# Side-chain replacements in an antibody Fv against lumazine synthase

A phenylalanine sat in a helix of the target, offering a hydrophobic ring in a site otherwise rich in charged side chains. The target was 6,7-dimethyl-8-ribityllumazine synthase from Rhodospirillales, an enzyme of riboflavin biosynthesis, and the binder was an antibody Fv.

Target sequence: MPKKSGVAIVVGSFHKNECETMLAAAAGAIKERGMKLRAVVRVPGSYEKPLATKRLLQRDDVDAVVVLGIIEHGETAHGRVMGQSVSDALVNMQLDFMKPIGIGIIGPEVFPTQIQPRLVGHAVAAVAAVEVMLTGAESPYEV

Starting design: VH: QVQLVQSGAEVKKPGSSVKVSCKASGGTSTAYWIHWVRQAPGQGLEWIGRIFFKLGITNYNQKFKGRATITADKSTSTAYMELSSLRSEDTAVYYCARKGPGRLLREEYWGQGTLVTVSS VL: QIQLTQSPSSLSASVGDRVTITCSASSSDNDMYWYQQKPGKAPKAWIYYTSNLLSGVPSRFSGSGSGTDYTLTISSLQPEDFATYYCQQSYGTTYTFGGGTKVEIK

This is the structural model for those sequences.
């Protein structure tokens, strides 16, 4: 019998309406690809995403996490520093737990007019990446 | 090939503590959980808790919070479970089990068990 | 916390019989795991993700279920199948075992 992979979503609350669009697109893509949505965790901003993700990765019914949000271009380098710090943490967690994380964070350095056209595509692509990595997990020799 | 070897049987008095060890040999990864499960004579399996060997993350059955402490020593590839304030009801065989994270649950290994007898 | 109610607690059967063991979860739509244990031995993982047999498990074993109700079935019982079977489920980061079903020779 085919088995269903459990996927959880972590989504930021900054740009709430846009983040809800990304959430809906990712949730739909998970179901369309035959995976099971186990949890949705909303966090205030991008700095909270690593801890929320780490908690989810400890669950046996969560095989992967999709992380969604937006980091705008600002007057300072704050967004770039946050984007790099959060991305490094998420990449390291994949290696620590041996579970894929689909990163669907728009930015850093995105301007407001660039956000709308990227919402659905980035969310769906993060789910697609998770699916690919979970399929490869069935093979001990991927190289 | 992965093997889990546990420490030997122990006889303890009520009110004391016991610390059981579980040494893993073989394998090349530290990205796995060590679970502790006990079985009283003639009874079923009871989960105590687990530790993620690489990061030291622990989770406990609420029944054992406050009495069970699970630790790991990466330098010796050994996990430990300590149970305090022992009672006669704690008489059981204590097992350790290694489980991979997520979809790798198919690679599961069990230790031989450690009998802990609590009697006065 | 999830509770697993396993039925029956014991059964007697003859070689060749079809045997069904049930496990009911109190409130989870999560995959069920099954273990086989023989006297004096550690448990062995037997079925994972409700219906997937571990390597080396004979094809006469099958698992099924969804929602709260799960089963382990042996289509034609063999002498080596006399053992105690436990269901197991995780919820979040915690694990629960069923009470066990002892399968004995009639």
């Amino acid at each position: 019998m085919p088995k269903k992979s459990g996927v959880a979503i972590v989504v930021g609350s900054f740009h709430k309406n846009e983040c809800e669009t990304m959430l809906a697109a990712a949730a739909g893509a998970i179901k369309e690809r035959g995976m099971k949505l186990r949890a949705v965790v909303r966090v205030p901003g991008s700095y909270e995403k690593p801890l929320a993700t780490k908690r989810l990765l400890q669950r046996d019914d969560v095989d992967a996490v999709v992380v969604l949000g937006i980091i705008e271009h600002g007057e300072t380098a704050h967004g770039r520093v946050m984007g790099q710090s959060v991305s490094d943490a998420l990449v390291n967690m994949q290696l620590d737990f041996m579970k894929p994380i689909g990163i669907g964070i728009i930015g850093p350095e995105v301007f407001p007019t660039q956000i709308q056209p990227r919402l659905v595509g980035h969310a769906v692509a993060a789910v697609a990446a998770v699916e690919v990595m979970l399929t490869g997990a069935e093979s001990p020799y991927e190289v | 090939q992965v093997q889990l070897v546990q420490s030997g049987a122990e006889v303890k008095k009520p009110g004391s503590s016991v610390k059981v060890s579980c040494k893993a040999s073989g394998g090349t990864s530290t990205a796995y959980w060590i679970h502790w499960v006990r079985q009283a004579p003639g009874q079923g399996l009871e989960w105590i808790g687990r530790i993620f060997f690489k990061l030291g993350i622990t989770n406990y059955n609420q029944k054992f919070k406050g009495r069970a402490t699970i630790t790991a020593d990466k330098s010796t590839s050994t996990a430990y479970m300590e149970l305090s304030s022992l009672r006669s009801e704690d008489t059981a065989v204590y097992y350790c089990a290694r489980k991979g994270p997520g979809r790798l649950l198919r690679e599961e290994y069990w230790g031989q068990g450690t009998l802990v007898t609590v009697s006065s | 916390q999830i509770q697993l109610t396993q039925s029956p607690s014991s059964l007697s059967a003859s070689v060749g019989d079809r045997v069904t063991i049930t496990c009911s979860a109190s409130s989870s739509d999560n995959d069920m795991y099954w273990y086989q244990q023989k006297p004096g031995k550690a448990p062995k993982a037997w079925i994972y993700y409700t219906s997937n047999l571990l390597s080396g498990v004979p094809s006469r074993f099958s698992g099924s279920g969804s929602g709260t109700d799960y089963t382990l079935t042996i289509s034609s019982l063999q002498p080596e199948d006399f053992a105690t079977y436990y269901c197991q489920q995780s919820y979040g980061t915690t694990y629960t075992f069923g009470g066990g079903t002892k399968v004995e020779i009639k």

Nothing was measured in a laboratory: the structures were predicted, and each effect was judged from the computed interface.

Binder residues are marked VH or VL, and unmarked numbered residues belong to the target. Numbering runs sequentially along each chain and follows no antibody scheme. Each variant was made from, and compared with, the working design, meaning the best one up to that point.

## VH arginine 50 to threonine

VH Arg50, in CDR-H2, formed a salt bridge with Asp60 and a hydrogen bond to the backbone of Gln58. With threonine there, predicted affinity was far lower, and the starting design was kept. No reliable complex emerged, so it was unclear whether the lost contacts or the short, branched threonine itself did the damage.

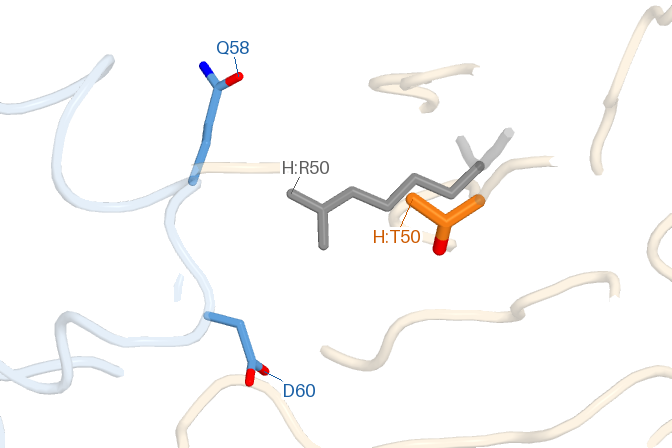
VH arginine 50 to threonine near Gln58 and Asp60, with the old side chain gray, the new one orange and target residues blue. Here and below, any dashes link polar atoms that lie close in one sampled model; only those that persist from model to model count as bonds in the text.

## VH asparagine 59 to histidine

VH Asn59, also in CDR-H2, only grazed Gln58. The histidine variant was a better predicted binder and became the working design. The ring lay against Gln58 and hydrogen-bonded to it, suggesting that a larger polar side chain closed a gap that asparagine had left open.

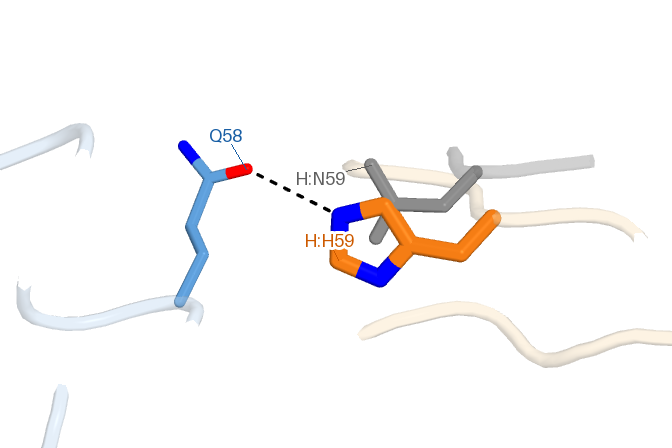
VH asparagine 59 to histidine, beside Gln58.

## VH isoleucine 57 to threonine and VL tyrosine 95 to lysine

VH Ile57 in CDR-H2 rested against Gln58 and Phe97, the helix phenylalanine, while VL Tyr95 in CDR-L3 leaned on Asp60 and hydrogen-bonded to it. Replacing both gave a far poorer predicted binder, which was set aside. The Fv could not be placed with confidence. Losing hydrophobic surface beside Phe97 and losing the ring beside Asp60 were both plausible causes.

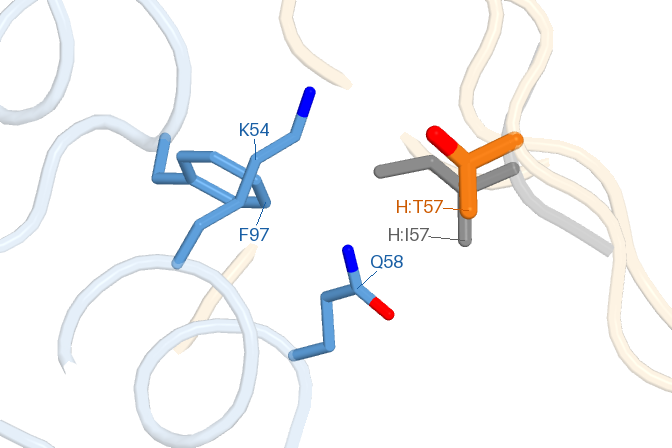
VH isoleucine 57 to threonine, with Lys54, Gln58 and Phe97.

## VH histidine 59 to asparagine and VH glycine 102 to alanine

VH His59 held Gln58, and VH Gly102 in CDR-H3 brushed Asp63 and Lys99. Predicted affinity was lower for this pair, so the working design stood. VH Asn59 scarcely reached Gln58, VH Ala102 only skimmed Met98 and Lys99, and VH Arg103 lost its hydrogen bond to Ser5. Giving up the histidine probably contributed, given its earlier benefit, while the alanine's part was unknown.

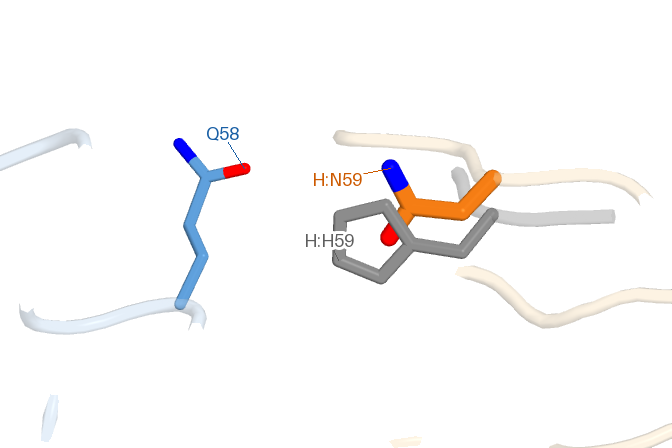
VH histidine 59 to asparagine, next to Gln58.

## VH leucine 55 to arginine and VH glycine 102 to aspartate

VH Leu55 in CDR-H2 lay against Asp96 and Phe97, and VH Gly102 sat at the edge of Asp63 and Lys99. The variant with two added charges had far lower predicted affinity and was dropped. Its binding arrangement was uncertain. Arginine may have covered Phe97 poorly, or aspartate may have been repelled by Asp63.

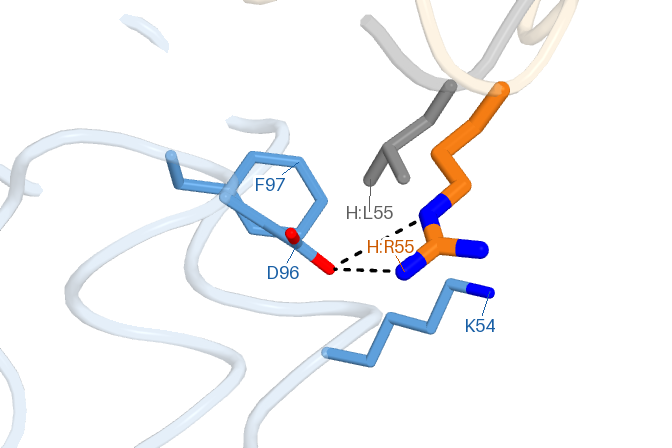
VH leucine 55 to arginine, with Lys54, Asp96 and Phe97.

## VH lysine 54 to serine and VL serine 90 to arginine

VH Lys54 in CDR-H2 lay along Asp96 and formed a salt bridge with it, and VL Ser90 in CDR-L3 sat against Asp60. This variant was a much poorer predicted binder and was not kept. The prediction offered no trustworthy complex. The loss could have come from removing a charge pair, from forcing arginine into a space that suited serine, or from both.

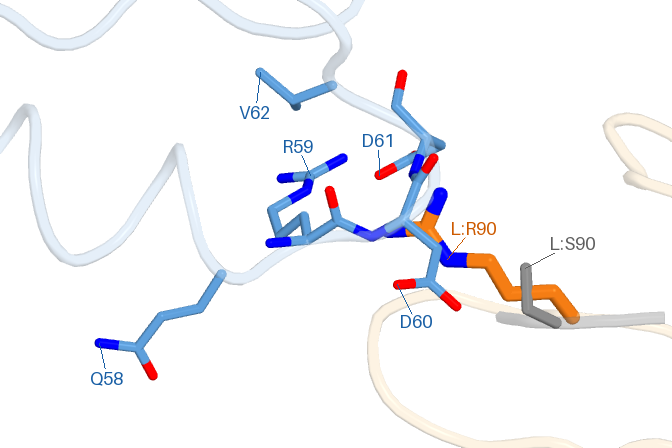
VL serine 90 to arginine, with the variant overlaid on the earlier design's pose, near Gln58, Arg59, Asp60 and Asp61.

## VH proline 101 to phenylalanine and VL asparagine 52 to leucine

VH Pro101 in CDR-H3 contacted Phe97, and VL Asn52 in CDR-L2 just reached Pro2. Predicted affinity fell, and neither replacement was retained. VH Phe101 touched both Phe97 and Lys99, but VL Leu52 found no lasting partner and VH Arg103 lost its bond to Ser5. Exchanging the rigid proline for a bulky ring may have shifted the loop, although the leucine could not be ruled out.

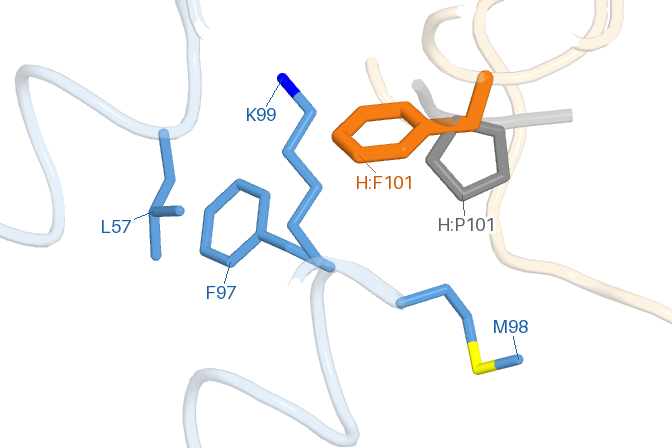
VH proline 101 to phenylalanine, among Leu57, Phe97, Met98 and Lys99.

## VH glycine 102 to leucine and VL serine 51 to aspartate

Both original residues made only glancing contact, VH Gly102 with Asp63 and Lys99, and VL Ser51 in CDR-L2 with Met1. Predicted affinity was essentially unchanged, and the working design stayed. VH Leu102 settled against Asp63 and Lys99, VH Pro101 gained contact with Lys99, and VL Asp51 formed a salt bridge with Lys4. The contacts did not explain why these additions brought no gain.

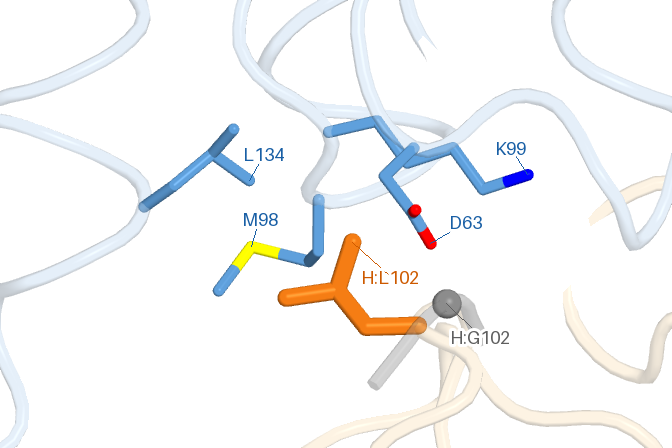
VH glycine 102 to leucine, with Asp63, Met98, Lys99 and Leu134.

## VH arginine 50 to glutamine and VL serine 51 to aspartate

VH Arg50 still engaged Asp60 and the Gln58 backbone, while VL Ser51 grazed Met1. Together the replacements made a better predicted binder, and both were carried forward.

VH Gln50 had no steady partner, and VL Asp51 again paired with Lys4. Elsewhere, VH Trp33 came against Gln58 and VL Asp31 formed a salt bridge with Arg38, while VH Pro101 left Phe97. The arginine's contacts were therefore dispensable in this setting, perhaps because neighbouring residues compensated. Neither replacement was tested alone, so the credit belonged to the pair.

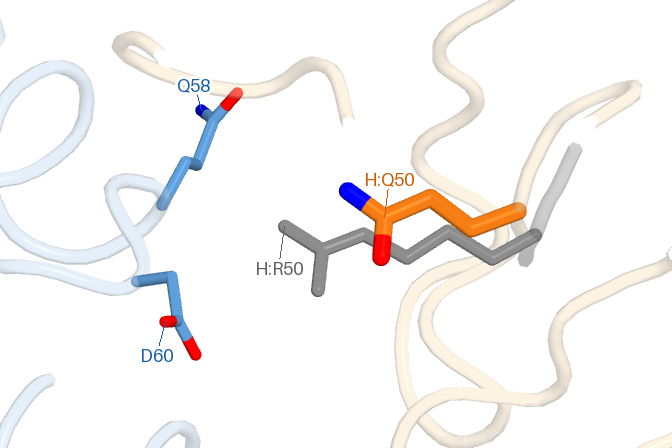
VH arginine 50 to glutamine, near Gln58 and Asp60.

## VH phenylalanine 52 to tryptophan and VH arginine 103 to phenylalanine

VH Phe52 in CDR-H2 covered Asp96 and Phe97. VH Arg103 in CDR-H3 formed a salt bridge with Asp63 and hydrogen-bonded to Ser5 and the backbone of Lys3 and Lys4. Predicted affinity dropped sharply, and the variant was discarded.

VH Trp52 kept the old contacts and added a hydrogen bond to the Asp96 backbone, whereas VH Phe103 merely rested on Asp63 and Leu134. VH Trp33 also lost Gln58, VL Thr93 lost Arg59, and VL Asp29 lost its salt bridge with Lys36. The arginine's missing polar network seemed the likelier cause, though the larger tryptophan might also have displaced the Fv.

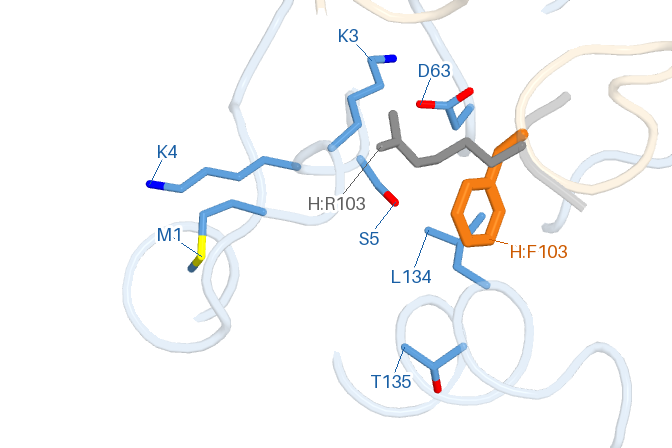
VH arginine 103 to phenylalanine, with target residues including Lys3, Lys4, Ser5, Asp63 and Leu134.

## VH leucine 55 to glutamine

VH Leu55 presented a nonpolar surface to Asp96 and Phe97. Glutamine made the design a poorer predicted binder, so leucine stayed. VH Gln55 hydrogen-bonded to the target's Lys54 and Asp96 but no longer covered Phe97, although VH Pro101 regained that ring. Hydrophobic contact here appeared to be worth more than the new hydrogen bonds, which have to compete with water.

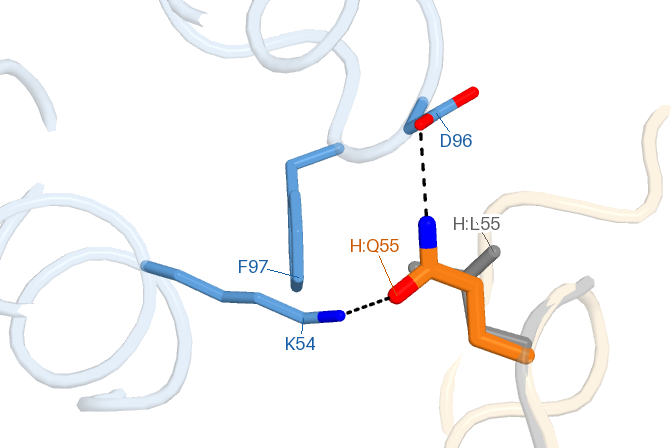
VH leucine 55 to glutamine, beside Lys54, Asp96 and Phe97.

## VH histidine 59 to asparagine

VH His59 lay against Gln58 and hydrogen-bonded to it. With asparagine as the only replacement, predicted affinity was far lower, and histidine was retained. VH Asn59 hardly met Gln58. The histidine may have mattered more now that VH Arg50 was no longer there to hold the same part of the target.

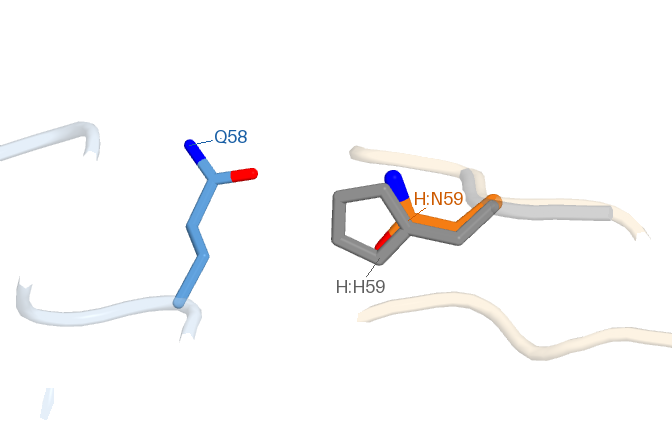
VH histidine 59 to asparagine, shown with Gln58.

## VL tyrosine 95 to threonine

In this working design, VL Tyr95 leaned on Asp60 without its earlier hydrogen bond. The threonine variant was a poorer predicted binder and was left behind. VL Thr95 made no consistent contact, VH Leu55 slipped off Asp96, and VL Asp31 lost its salt bridge with Arg38. Threonine was probably too short to reach Asp60, and the ring may also have helped to seat both chains.

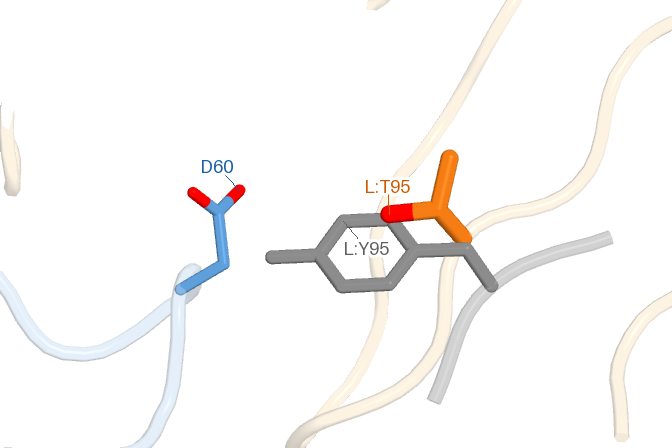
VL tyrosine 95 to threonine, near Asp60.

## VL aspartate 29 to tyrosine and VL tyrosine 95 to serine

VL Asp29 in CDR-L1 formed a salt bridge with Lys36 and used its backbone to hydrogen-bond to Lys36 and Arg38, while VL Tyr95 contacted Asp60. Predicted affinity was lower, leaving the working design in place. VL Tyr29 kept only the backbone bond to Arg38, and VL Ser95 had no stable contact. A short side chain at VL position 95 had already been costly alone, so any further cost from the lost salt bridge was uncertain.

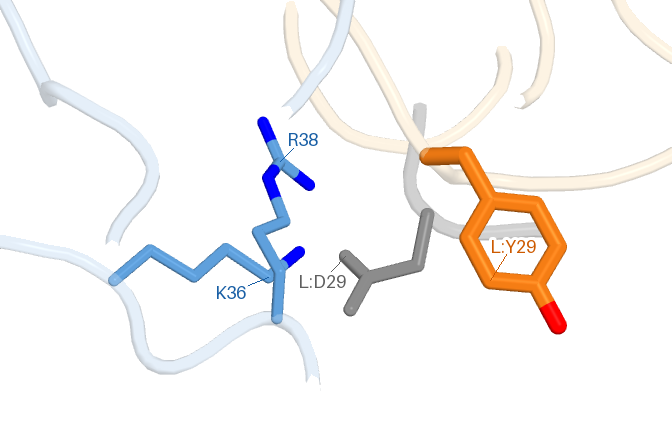
VL aspartate 29 to tyrosine, with Lys36 and Arg38.

## VH glycine 102 to asparagine and VL asparagine 52 to aspartate

VH Gly102 lightly touched Asp63, and VL Asn52 had no regular partner on the target. This variant had higher predicted affinity and became the working design.

VH Asn102 hydrogen-bonded to the backbone of Met98, while VL Asp52 remained without a steady contact. The links from VH Trp33 to Gln58 and from VL Asp31 to Arg38 disappeared. The new hydrogen bond offered one explanation, but added negative charge might also have attracted the target's lysine-rich N-terminus from a distance.

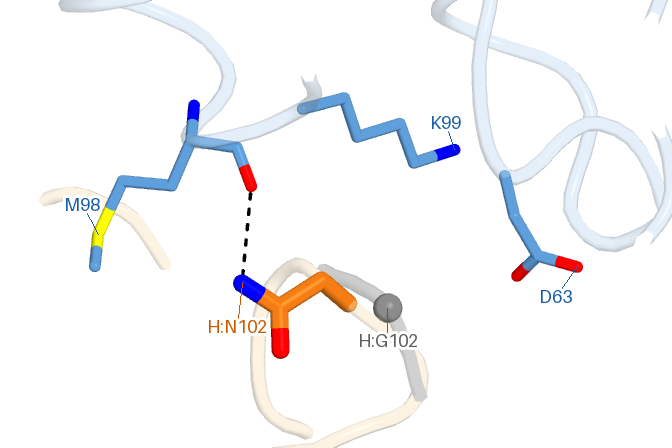
VH glycine 102 to asparagine, among Asp63, Met98 and Lys99.

## VH leucine 55 to arginine and VL aspartate 51 to methionine

VH Leu55 still covered Asp96 and Phe97, whereas VL Asp51 now only brushed Met1. The result was a poorer predicted binder, which was not adopted. VH Arg55 formed a salt bridge with Asp96 but gave up Phe97, and VL Met51 just reached Lys3. As with glutamine, a polar bond seemed a weak substitute for covering the ring, though removing the VL charge may have contributed.

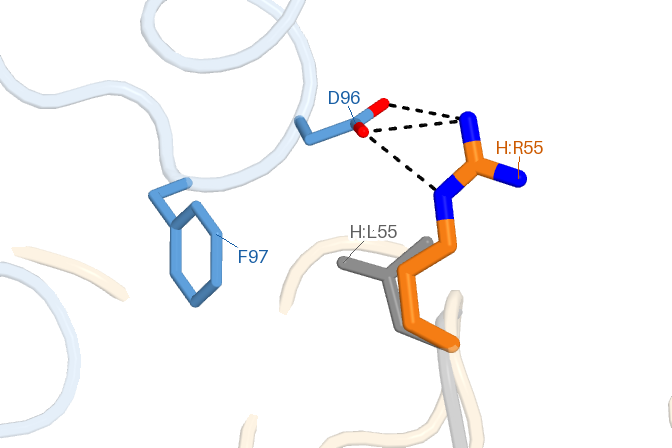
VH leucine 55 to arginine, beside Asp96 and Phe97.

## VH arginine 103 to aspartate

VH Arg103 lay against Asp63, formed a salt bridge with it and hydrogen-bonded to the Lys4 backbone. Reversing its charge left predicted affinity far lower, so arginine remained. VH Asp103 made none of those contacts and sat close to Asp60. Attraction to this acidic patch had probably turned into repulsion.

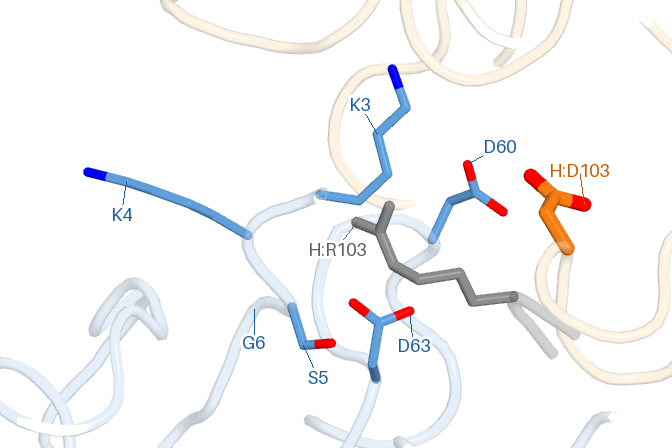
VH arginine 103 to aspartate, with target residues including Lys4, Asp60 and Asp63.

## The best design and what the target favored

The best design carried VH arginine 50 to glutamine, VH asparagine 59 to histidine, VH glycine 102 to asparagine, VL serine 51 to aspartate and VL asparagine 52 to aspartate. It was a far better predicted binder than the start, and its interface was modelled with confidence.

Best design: VH: QVQLVQSGAEVKKPGSSVKVSCKASGGTSTAYWIHWVRQAPGQGLEWIGQIFFKLGITHYNQKFKGRATITADKSTSTAYMELSSLRSEDTAVYYCARKGPNRLLREEYWGQGTLVTVSS VL: QIQLTQSPSSLSASVGDRVTITCSASSSDNDMYWYQQKPGKAPKAWIYYTDDLLSGVPSRFSGSGSGTDYTLTISSLQPEDFATYYCQQSYGTTYTFGGGTKVEIK

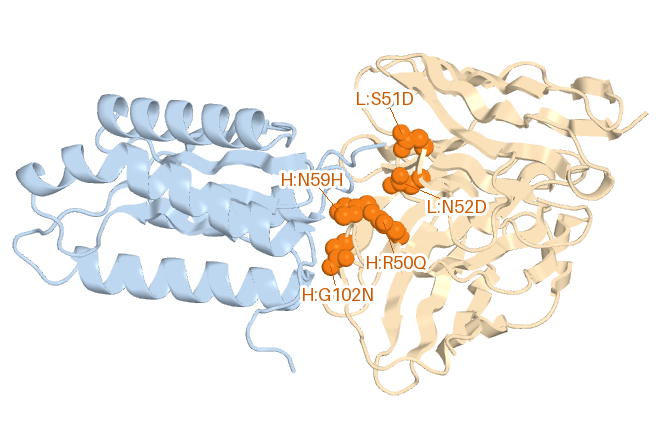
The whole final complex, with the target pale blue, the binder pale orange and side chains that differ from the start as orange spheres.

Around Phe97, the predictions favored hydrophobic cover, supplied by VH Phe52, VH Leu55 and VH Ile57, with VH Lys54 pairing with the adjacent Asp96. The evidence was most direct for the leucine, since the others changed only in pairs. Single replacements also supported histidine at VH 59 to reach Gln58, arginine at VH 103 to meet Asp63, and a tyrosine ring at VL 95 against Asp60.

Other preferences rested on paired replacements and were less certain. The best design had glutamine at VH 50, an asparagine at VH 102 that bonded to the Met98 backbone, and a small serine at VL 90 beside Asp60. It also carried aspartates at VL 29, facing Lys36, and at VL 51 and VL 52, toward the basic N-terminus.

The predictions disfavored polar or charged side chains at VH 55, short ones at VL 95, asparagine at VH 59, threonine at VH 50 and an acid at VH 103. Overall, they favored designs that added polar contacts around the site while keeping Phe97 covered and the arginine against Asp63.